# Reading a nanobody interface on a RelE/ParE family toxin

A phenylalanine sits on a strand near the start of our target, its ring available to a binding partner. The target is a type II toxin-antitoxin system RelE/ParE family toxin from Bacteroidota, possibly just one domain of it, and the binder is a 124-residue nanobody.

Target sequence: MADYAFLFVPIAANEYEEAFRWYEEKSVIAADGFIVAVQEAVNAVCTHPERYRNTYKNLRELTLKKYPFNLIYYIDELNKLIIIVSIYHHKRNPRRKYTKKR

Starting nanobody: QVKLEESGGGSVQTGGSLRLTCAASGRTRSIFAMGWFRQAPGKEREFVSGISWPSGSTGYADSVKGRFTISRDNAKNTVDLQMNSLKPEDTAIYYCAAKRSPVGLWPAESYDYWGQGTQVTVSS

Here is the predicted structure of the unmutated complex.
């Protein structure tokens, strides 16, 4: 279905595991939903790599449905890969409050 | 917990075909990828093929490219490996595996869940 494959860099994989573990400790339903939200976001960017806005240099980002995280990625067009560089929680990055334009 | 159950193994002559199926049960919504590994007597377990859940991207070991096809059925939580043009070198125990992590398809150590294995034997 999707034209691109994907790859999580180690930092992004760690961020995913940390968030999943946090939700799993609180609620199995929430943890399952988080995984599904990430899967849906990855599928969306693999299917439509250029649909989502360029926010820094070659980085693009997409907000997860129902979860306060952004998936941050760039496109490796030569290899037809989506490189996911972060699963980023809105409240953990002070830089984030300036991107919403006060 | 995810449980994996393989089926479809057996004996076939060189040039024949087999279709392996892996059925996943339990908390299957957390699966990011599933794959097949094989282990021949006296050899290390090796990657055969894998498929990611989010994109449907597939990977194949060079030794099976063009002969094997991996596919998935999300409704049934199954992954199939269609094995065509089988050779005696394909003789092995085939293991289904699944992972919760988005880290690549190839390293066996990245897989969290493993089936019991099914024997595939290809005779001359």
């Amino acid at each position: 279905m999707a034209d691109y494959a994907f790859l999580f860099v180690p930092i992004a994989a760690n961020e995913y595991e940390e968030a999943f573990r946090w939700y799993e400790e609180k609620s199995v339903i929430a943890a399952d939903g988080f995984i599904v939200a990430v899967q849906e976001a990855v599928n969306a960017v693999c299917t439509h790599p250029e649909r989502y806005r360029n926010t820094y240099k070659n980085l693009r980002e997409l907000t997860l449905k129902k979860y306060p995280f952004n998936l941050i990625y760039y496109i490796d067009e030569l290899n037809k890969l989506i490189i996911i560089v972060s699963i980023y929680h809105h409240k953990r990055n002070p830089r984030r409050k300036y991107t919403k334009k006060r | 917990q995810v449980k994996l159950e393989e089926s479809g193994g057996g004996s076939v002559q060189t040039g024949g075909s087999l279709r392996l199926t892996c059925a996943a049960s339990g908390r299957t919504r957390s699966i990011f990828a599933m794959g097949w590994f094989r282990q021949a007597p006296g050899k290390e377990r090796e990657f055969v093929s894998g498929i990611s859940w989010p994109s449907g991207s597939t990977g194949y070991a060079d030794s099976v490219k063009g002969r094997f096809t991996i596919s998935r059925d999300n409704a049934k939580n199954t992954v199939d490996l269609q094995m065509n043009s089988l050779k005696p070198e394909d003789t092995a125990i085939y293991y289904c595996a699944a992972k919760r992590s988005p880290v690549g398809l190839w390293p066996a150590e990245s897989y969290d869940y493993w089936g019991q294995g099914t024997q595939v034997t290809v005779s001359s």

Every structure and outcome here is computed, and none is confirmed by experiment. Numbering runs sequentially along each chain, without an antibody numbering scheme.

That phenylalanine is the target's F6, initially touched by the nanobody's F32, S52, P54 and S55. Each variant changes the nanobody and is compared with the baseline, the best design so far.

## 1. R29T

R29, in CDR1, only grazes the target's helical residues D32, I35, V36 and Q39. Is R29T worse at binding than the baseline?

Result: Yes, it is predicted to be worse, and we keep the starting design. No reliable pose emerges. Short, branched threonine may suit this loop poorly, though such faint contacts explain little.

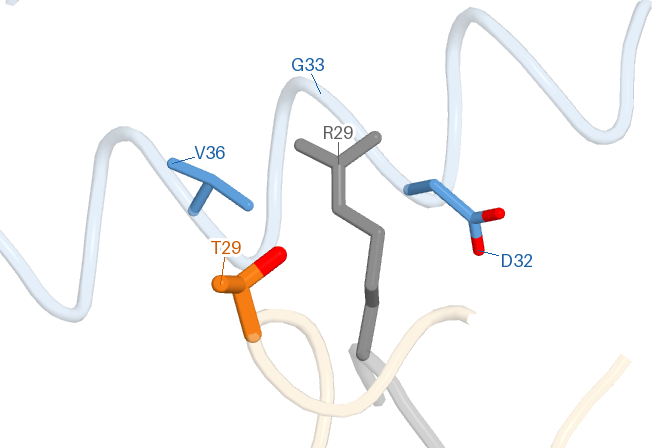
R29T near the target's D32 and V36, with the old side chain gray, the new one orange and target residues blue. Dashes in these pictures mark polar contacts in a single prediction; the text goes by what most predictions agree on, which may be fewer bonds.

## 2. S30L

S30, also in CDR1, brushes the target's I35. Before we order S30L, does it hurt binding?

Result: No, it is predicted to help, and becomes the baseline. L30 rests against the target's F20, probably burying hydrophobic surface that serine cannot cover. In CDR3, R100 trades a backbone hydrogen bond to the target's Y16 for a salt bridge with E17, while P102 reaches the target's A13.

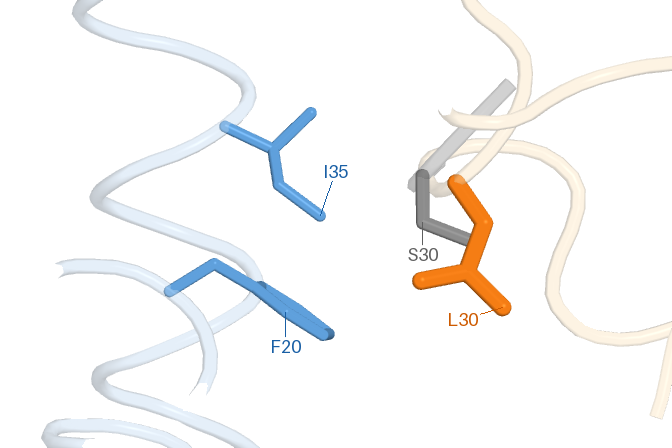
S30L with the target's F20 and I35.

## 3. S55G

S55, in CDR2, lies against the target's F6 and C46. What is the verdict on S55G?

Result: Unfavourable, with weaker predicted binding, so serine stays. The model finds no dependable pose. Removing the side chain may cost packing with nothing to compensate.

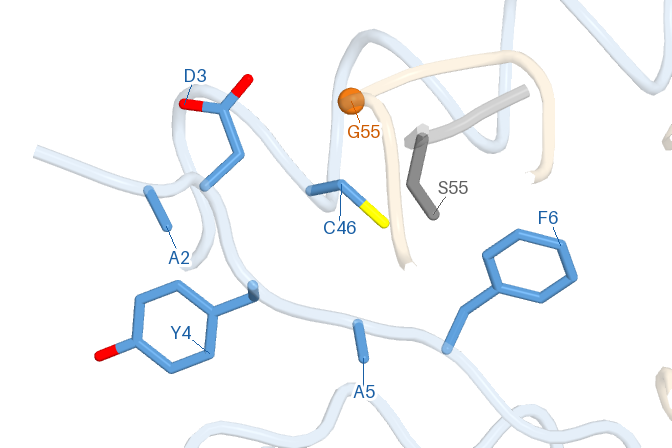
S55G with the target's Y4, F6 and C46.

## 4. S57N

S57, in CDR2, touches A5 on the target's strand. Does binding drop with S57N?

Result: No, predicted binding climbs, and we carry N57 forward. It keeps the A5 contact and hydrogen-bonds to the backbone of the target's F6. The longer amide plausibly reaches a strand edge that serine misses.

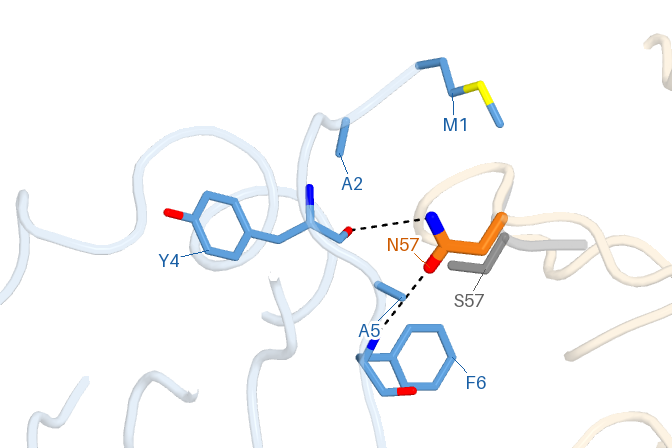
S57N with the target's A5 and F6.

## 5. L30N

L30 leans on the target's F20. Which way does binding move with L30N?

Result: Sharply downward in the prediction, with no trustworthy pose, so leucine remains. Asparagine is similar in size but polar, suggesting that hydrophobic character matters beside this ring.

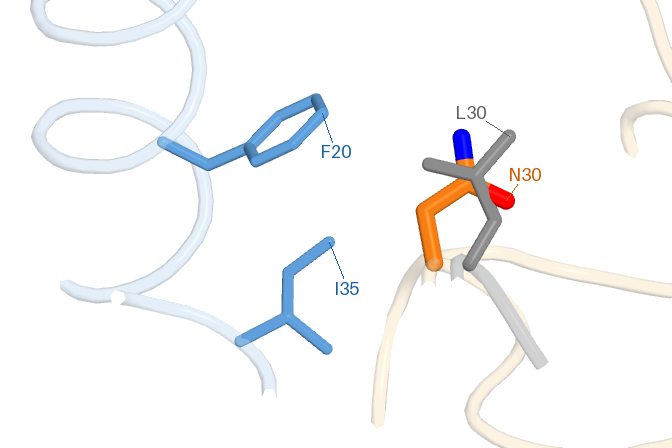
L30N with the target's F20 and I35.

## 6. P102G

P102, in CDR3, sits against the target's F8, A13 and Y16. How does P102G stack up against the baseline?

Result: Far behind in predicted binding, and we keep proline. The pose becomes uncertain. Glycine removes a ring that both covers aromatic surface and stiffens the loop, and either loss could matter.

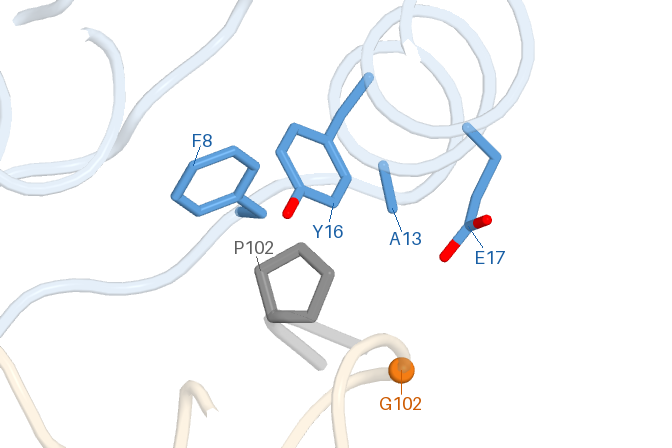
P102G, laid onto the earlier design's pose, with the target's F8, A13 and Y16.

## 7. R29G

In the current baseline, R29 lies along the target's D32 and V36. Is R29G the weaker binder?

Result: Yes, it is predicted to be much weaker, with no settled pose, so R29 stays. Threonine also loses here, suggesting that arginine's reach, and perhaps its charge near D32, is useful.

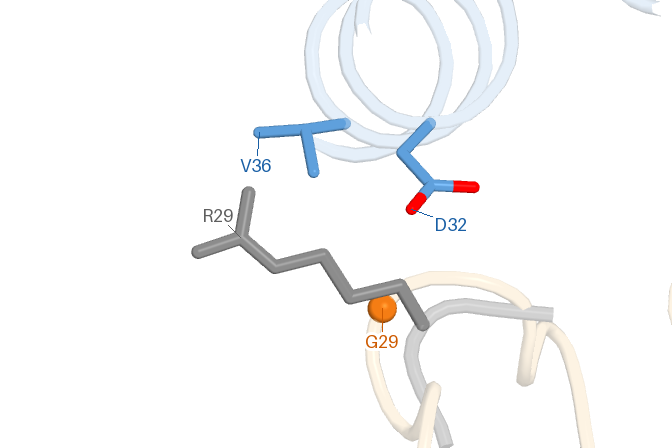
R29G with the target's D32 and V36.

## 8. S55G

S55 still contacts the target's F6 and C46, but the baseline now carries N57. Would ordering S55G on this background cost us binding?

Result: No, the prediction improves, and G55 joins the baseline. It forms a backbone hydrogen bond with the target's N43, while N57 gains packing against the target's F6. Only S57N separates this variant from variant 3, so glycine's flexibility seems to pay once asparagine anchors the loop.

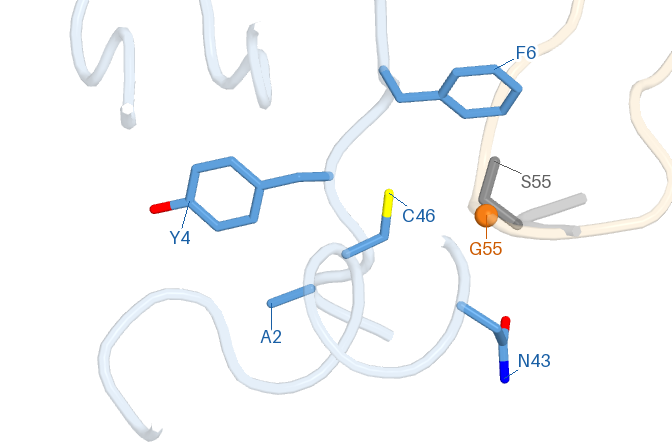
S55G with the target's F6, N43 and C46.

## 9. R27W

R27, in CDR1, forms salt bridges with the target's E24 and D32. What should we conclude about R27W?

Result: Unfavourable: predicted binding weakens, and arginine stays. W27 touches the target's V28 but cannot pair with acids. L30 slides from the target's F20 to D32 and I35, R29 swaps the target's D32 for a backbone hydrogen bond to Q39, and F32 loses the target's F8. The salt bridges probably position the whole loop.

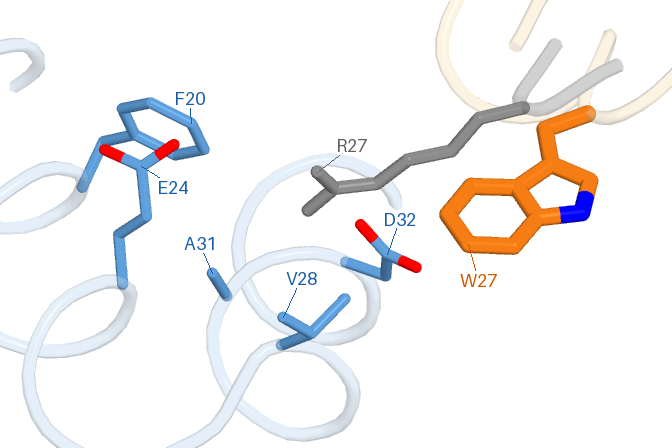
R27W with the target's E24, V28 and D32.

## 10. L30K/F32I

L30 contacts the target's F20, while F32 nestles among the target's F6, F8, Y16 and Q39. Judge L30K/F32I: does binding fall?

Result: Yes, predicted binding falls steeply, and neither change is kept. No convincing pose appears. Placing charge beside F20 and removing an aromatic ring could both hurt, but we cannot separate their effects.

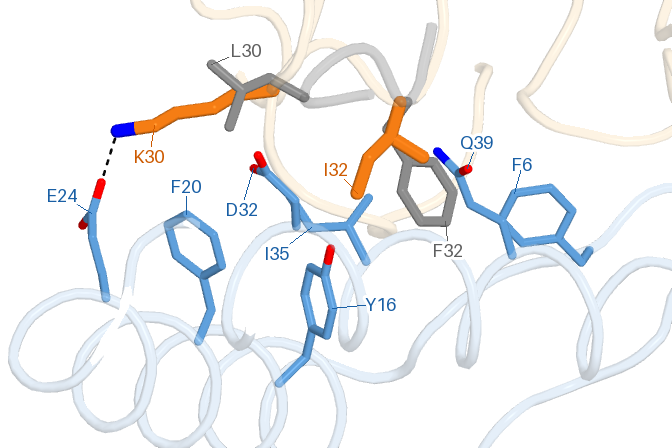
L30K/F32I with the target's F6, Y16, F20 and Q39.

## 11. S110G/Y111F

Neither S110 nor Y111, in CDR3, touches the target consistently. Where does S110G/Y111F take binding?

Result: Upward, by prediction, and both changes enter the baseline. Neither new residue makes steady contact, but the nanobody's V103 now meets the target's A13. A shift in loop shape is possible, though neither change can be credited alone.

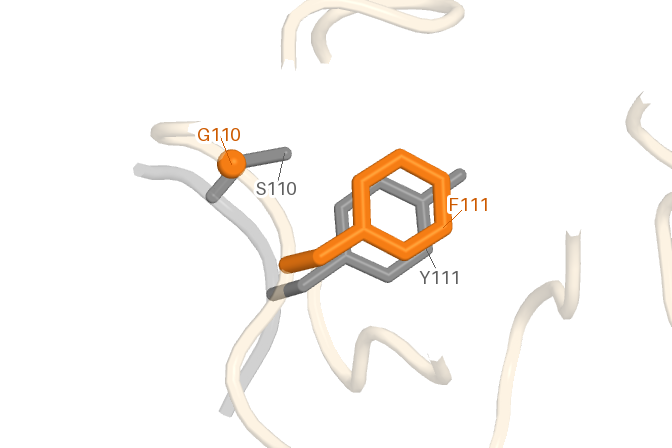
S110G/Y111F, with no target residue close enough to be drawn.

## 12. G55D

G55 makes a backbone hydrogen bond with the target's N43. How does G55D compare with the baseline?

Result: It trails far behind in predicted binding, so glycine remains. D55 presses against the target's F6 and C46, and P54 takes over the bond to N43. Both F32 and S52 lose the target's F6, and F32 also loses F8. A charged side chain probably crowds this largely nonpolar spot.

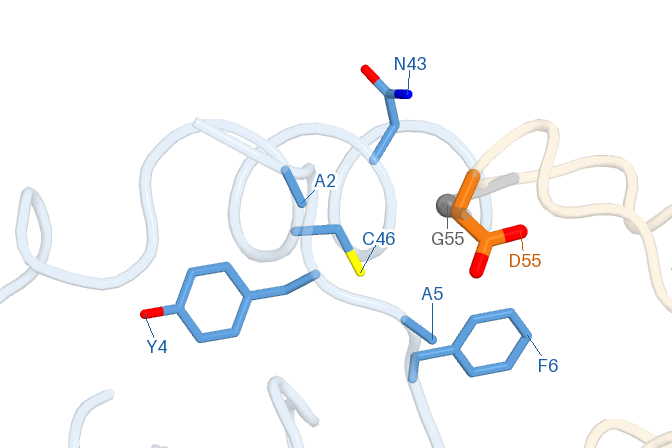
G55D with the target's F6, N43 and C46.

## 13. W53T/P54S

In CDR2, W53 skims the target's Q39, while P54 fits against F6, Q39 and V42. Does W53T/P54S bind worse than the baseline?

Result: Yes, the model expects worse binding, and we discard the pair. T53 still only skims Q39, and S54 contacts the target's N43 instead of proline's partners. Lost proline packing is a plausible cause, but tryptophan might also support the loop.

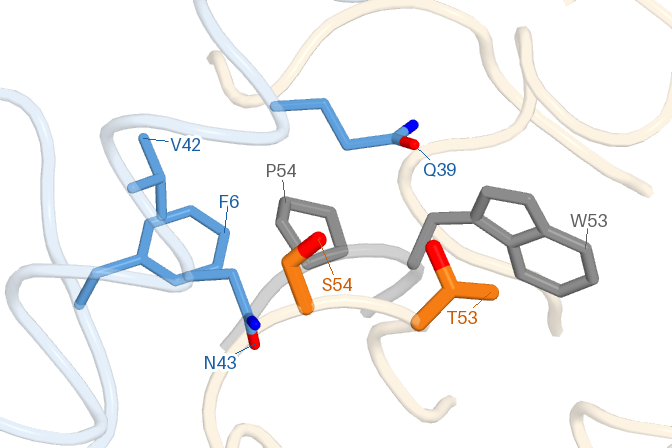
W53T/P54S with the target's F6, Q39, V42 and N43.

## 14. R27N/S52T

R27 pairs with the target's E24 and D32, and S52 touches the target's F6. Before ordering R27N/S52T, should we expect it to hurt?

Result: Yes, predicted binding suffers, and the baseline stands. T52 keeps the F6 contact, while N27 scarcely reaches D32. CDR1 rearranges as it does with R27W, pointing toward the lost salt bridges, although S52T is never tested alone.

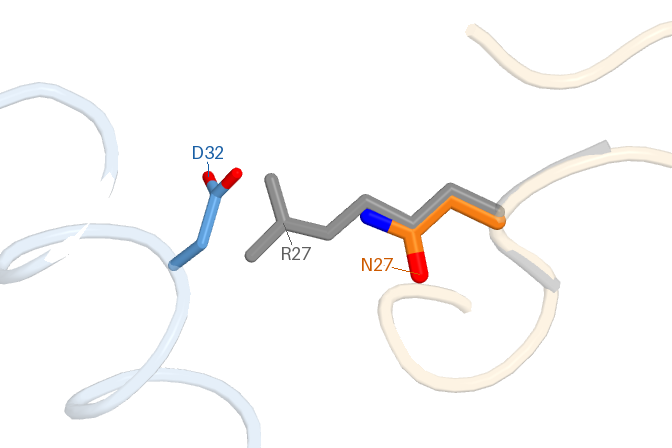
R27N near the target's D32, with the old binder laid onto the new pose.

## 15. V103N

V103, in CDR3, rests on the target's A13. What is our verdict on V103N?

Result: Neutral, with predicted binding about the same, so valine stays. N103 keeps the A13 contact, which P102 also picks up. This position apparently tolerates a polar side chain of similar size.

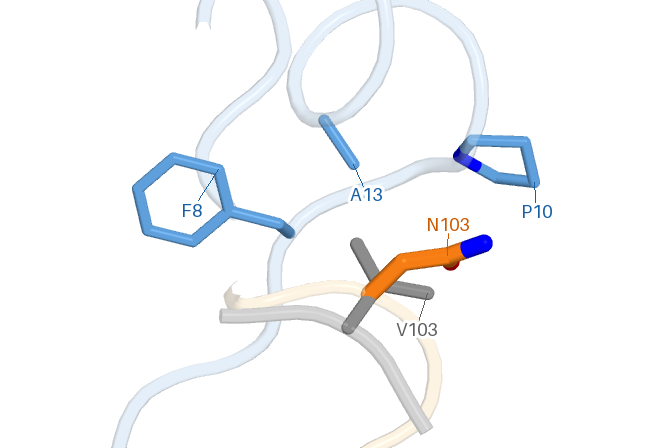
V103N with the target's F8, P10 and A13.

## 16. G55N/P102G

G55 bonds through its backbone to the target's N43, and P102 covers the target's F8 and Y16. Does binding decline with G55N/P102G?

Result: Yes, predicted binding plunges, no credible pose remains, and neither change is kept. P102G alone is very damaging in variant 6 and may suffice here, leaving the effect of G55N unknown.

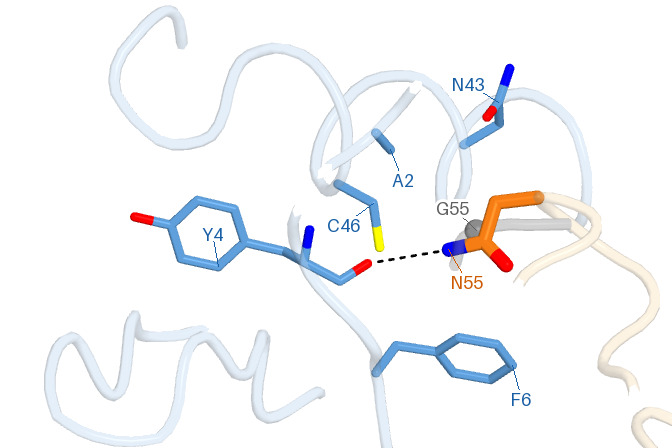
G55N with the target's F6, N43 and C46.

## What this target wants

The best design is variant 11, carrying S30L/S55G/S57N/S110G/Y111F. Its predicted binding is far better than the starting design's, and its interface is modelled with confidence.

Final nanobody: QVKLEESGGGSVQTGGSLRLTCAASGRTRLIFAMGWFRQAPGKEREFVSGISWPGGNTGYADSVKGRFTISRDNAKNTVDLQMNSLKPEDTAIYYCAAKRSPVGLWPAEGFDYWGQGTQVTVSS

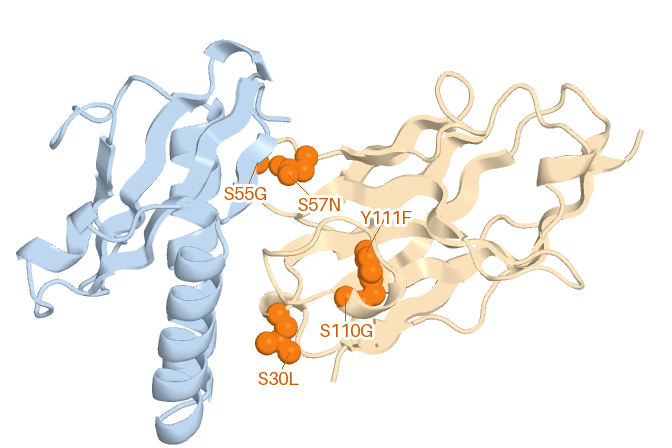
The final complex, with the target pale blue, the binder pale orange and side chains that differ from the start as orange spheres.

The predictions favor nonpolar cover for the target's aromatic residues: the nanobody's L30 on F20, F32 among F6, F8 and Y16, P54 against F6 and V42, and P102 on F8 and Y16. The evidence for F32 and P54 comes from contacts and paired changes only.

Around that core, they favor arginines, with R27 pairing with the target's E24 and D32, and R29 lying along D32 and V36. R100 pairs with the target's E17, though it is never varied. In CDR2, they favor N57 bonding to the target's strand and, with that in place, glycine at 55 beside the target's N43. G110 and F111 help as a pair without steady contact, and position 103 accepts valine or asparagine.

The changes to avoid, by these predictions, are a polar residue at 30, loss of positive charge at 27, a short side chain at 29, aspartate at 55 and glycine at 102.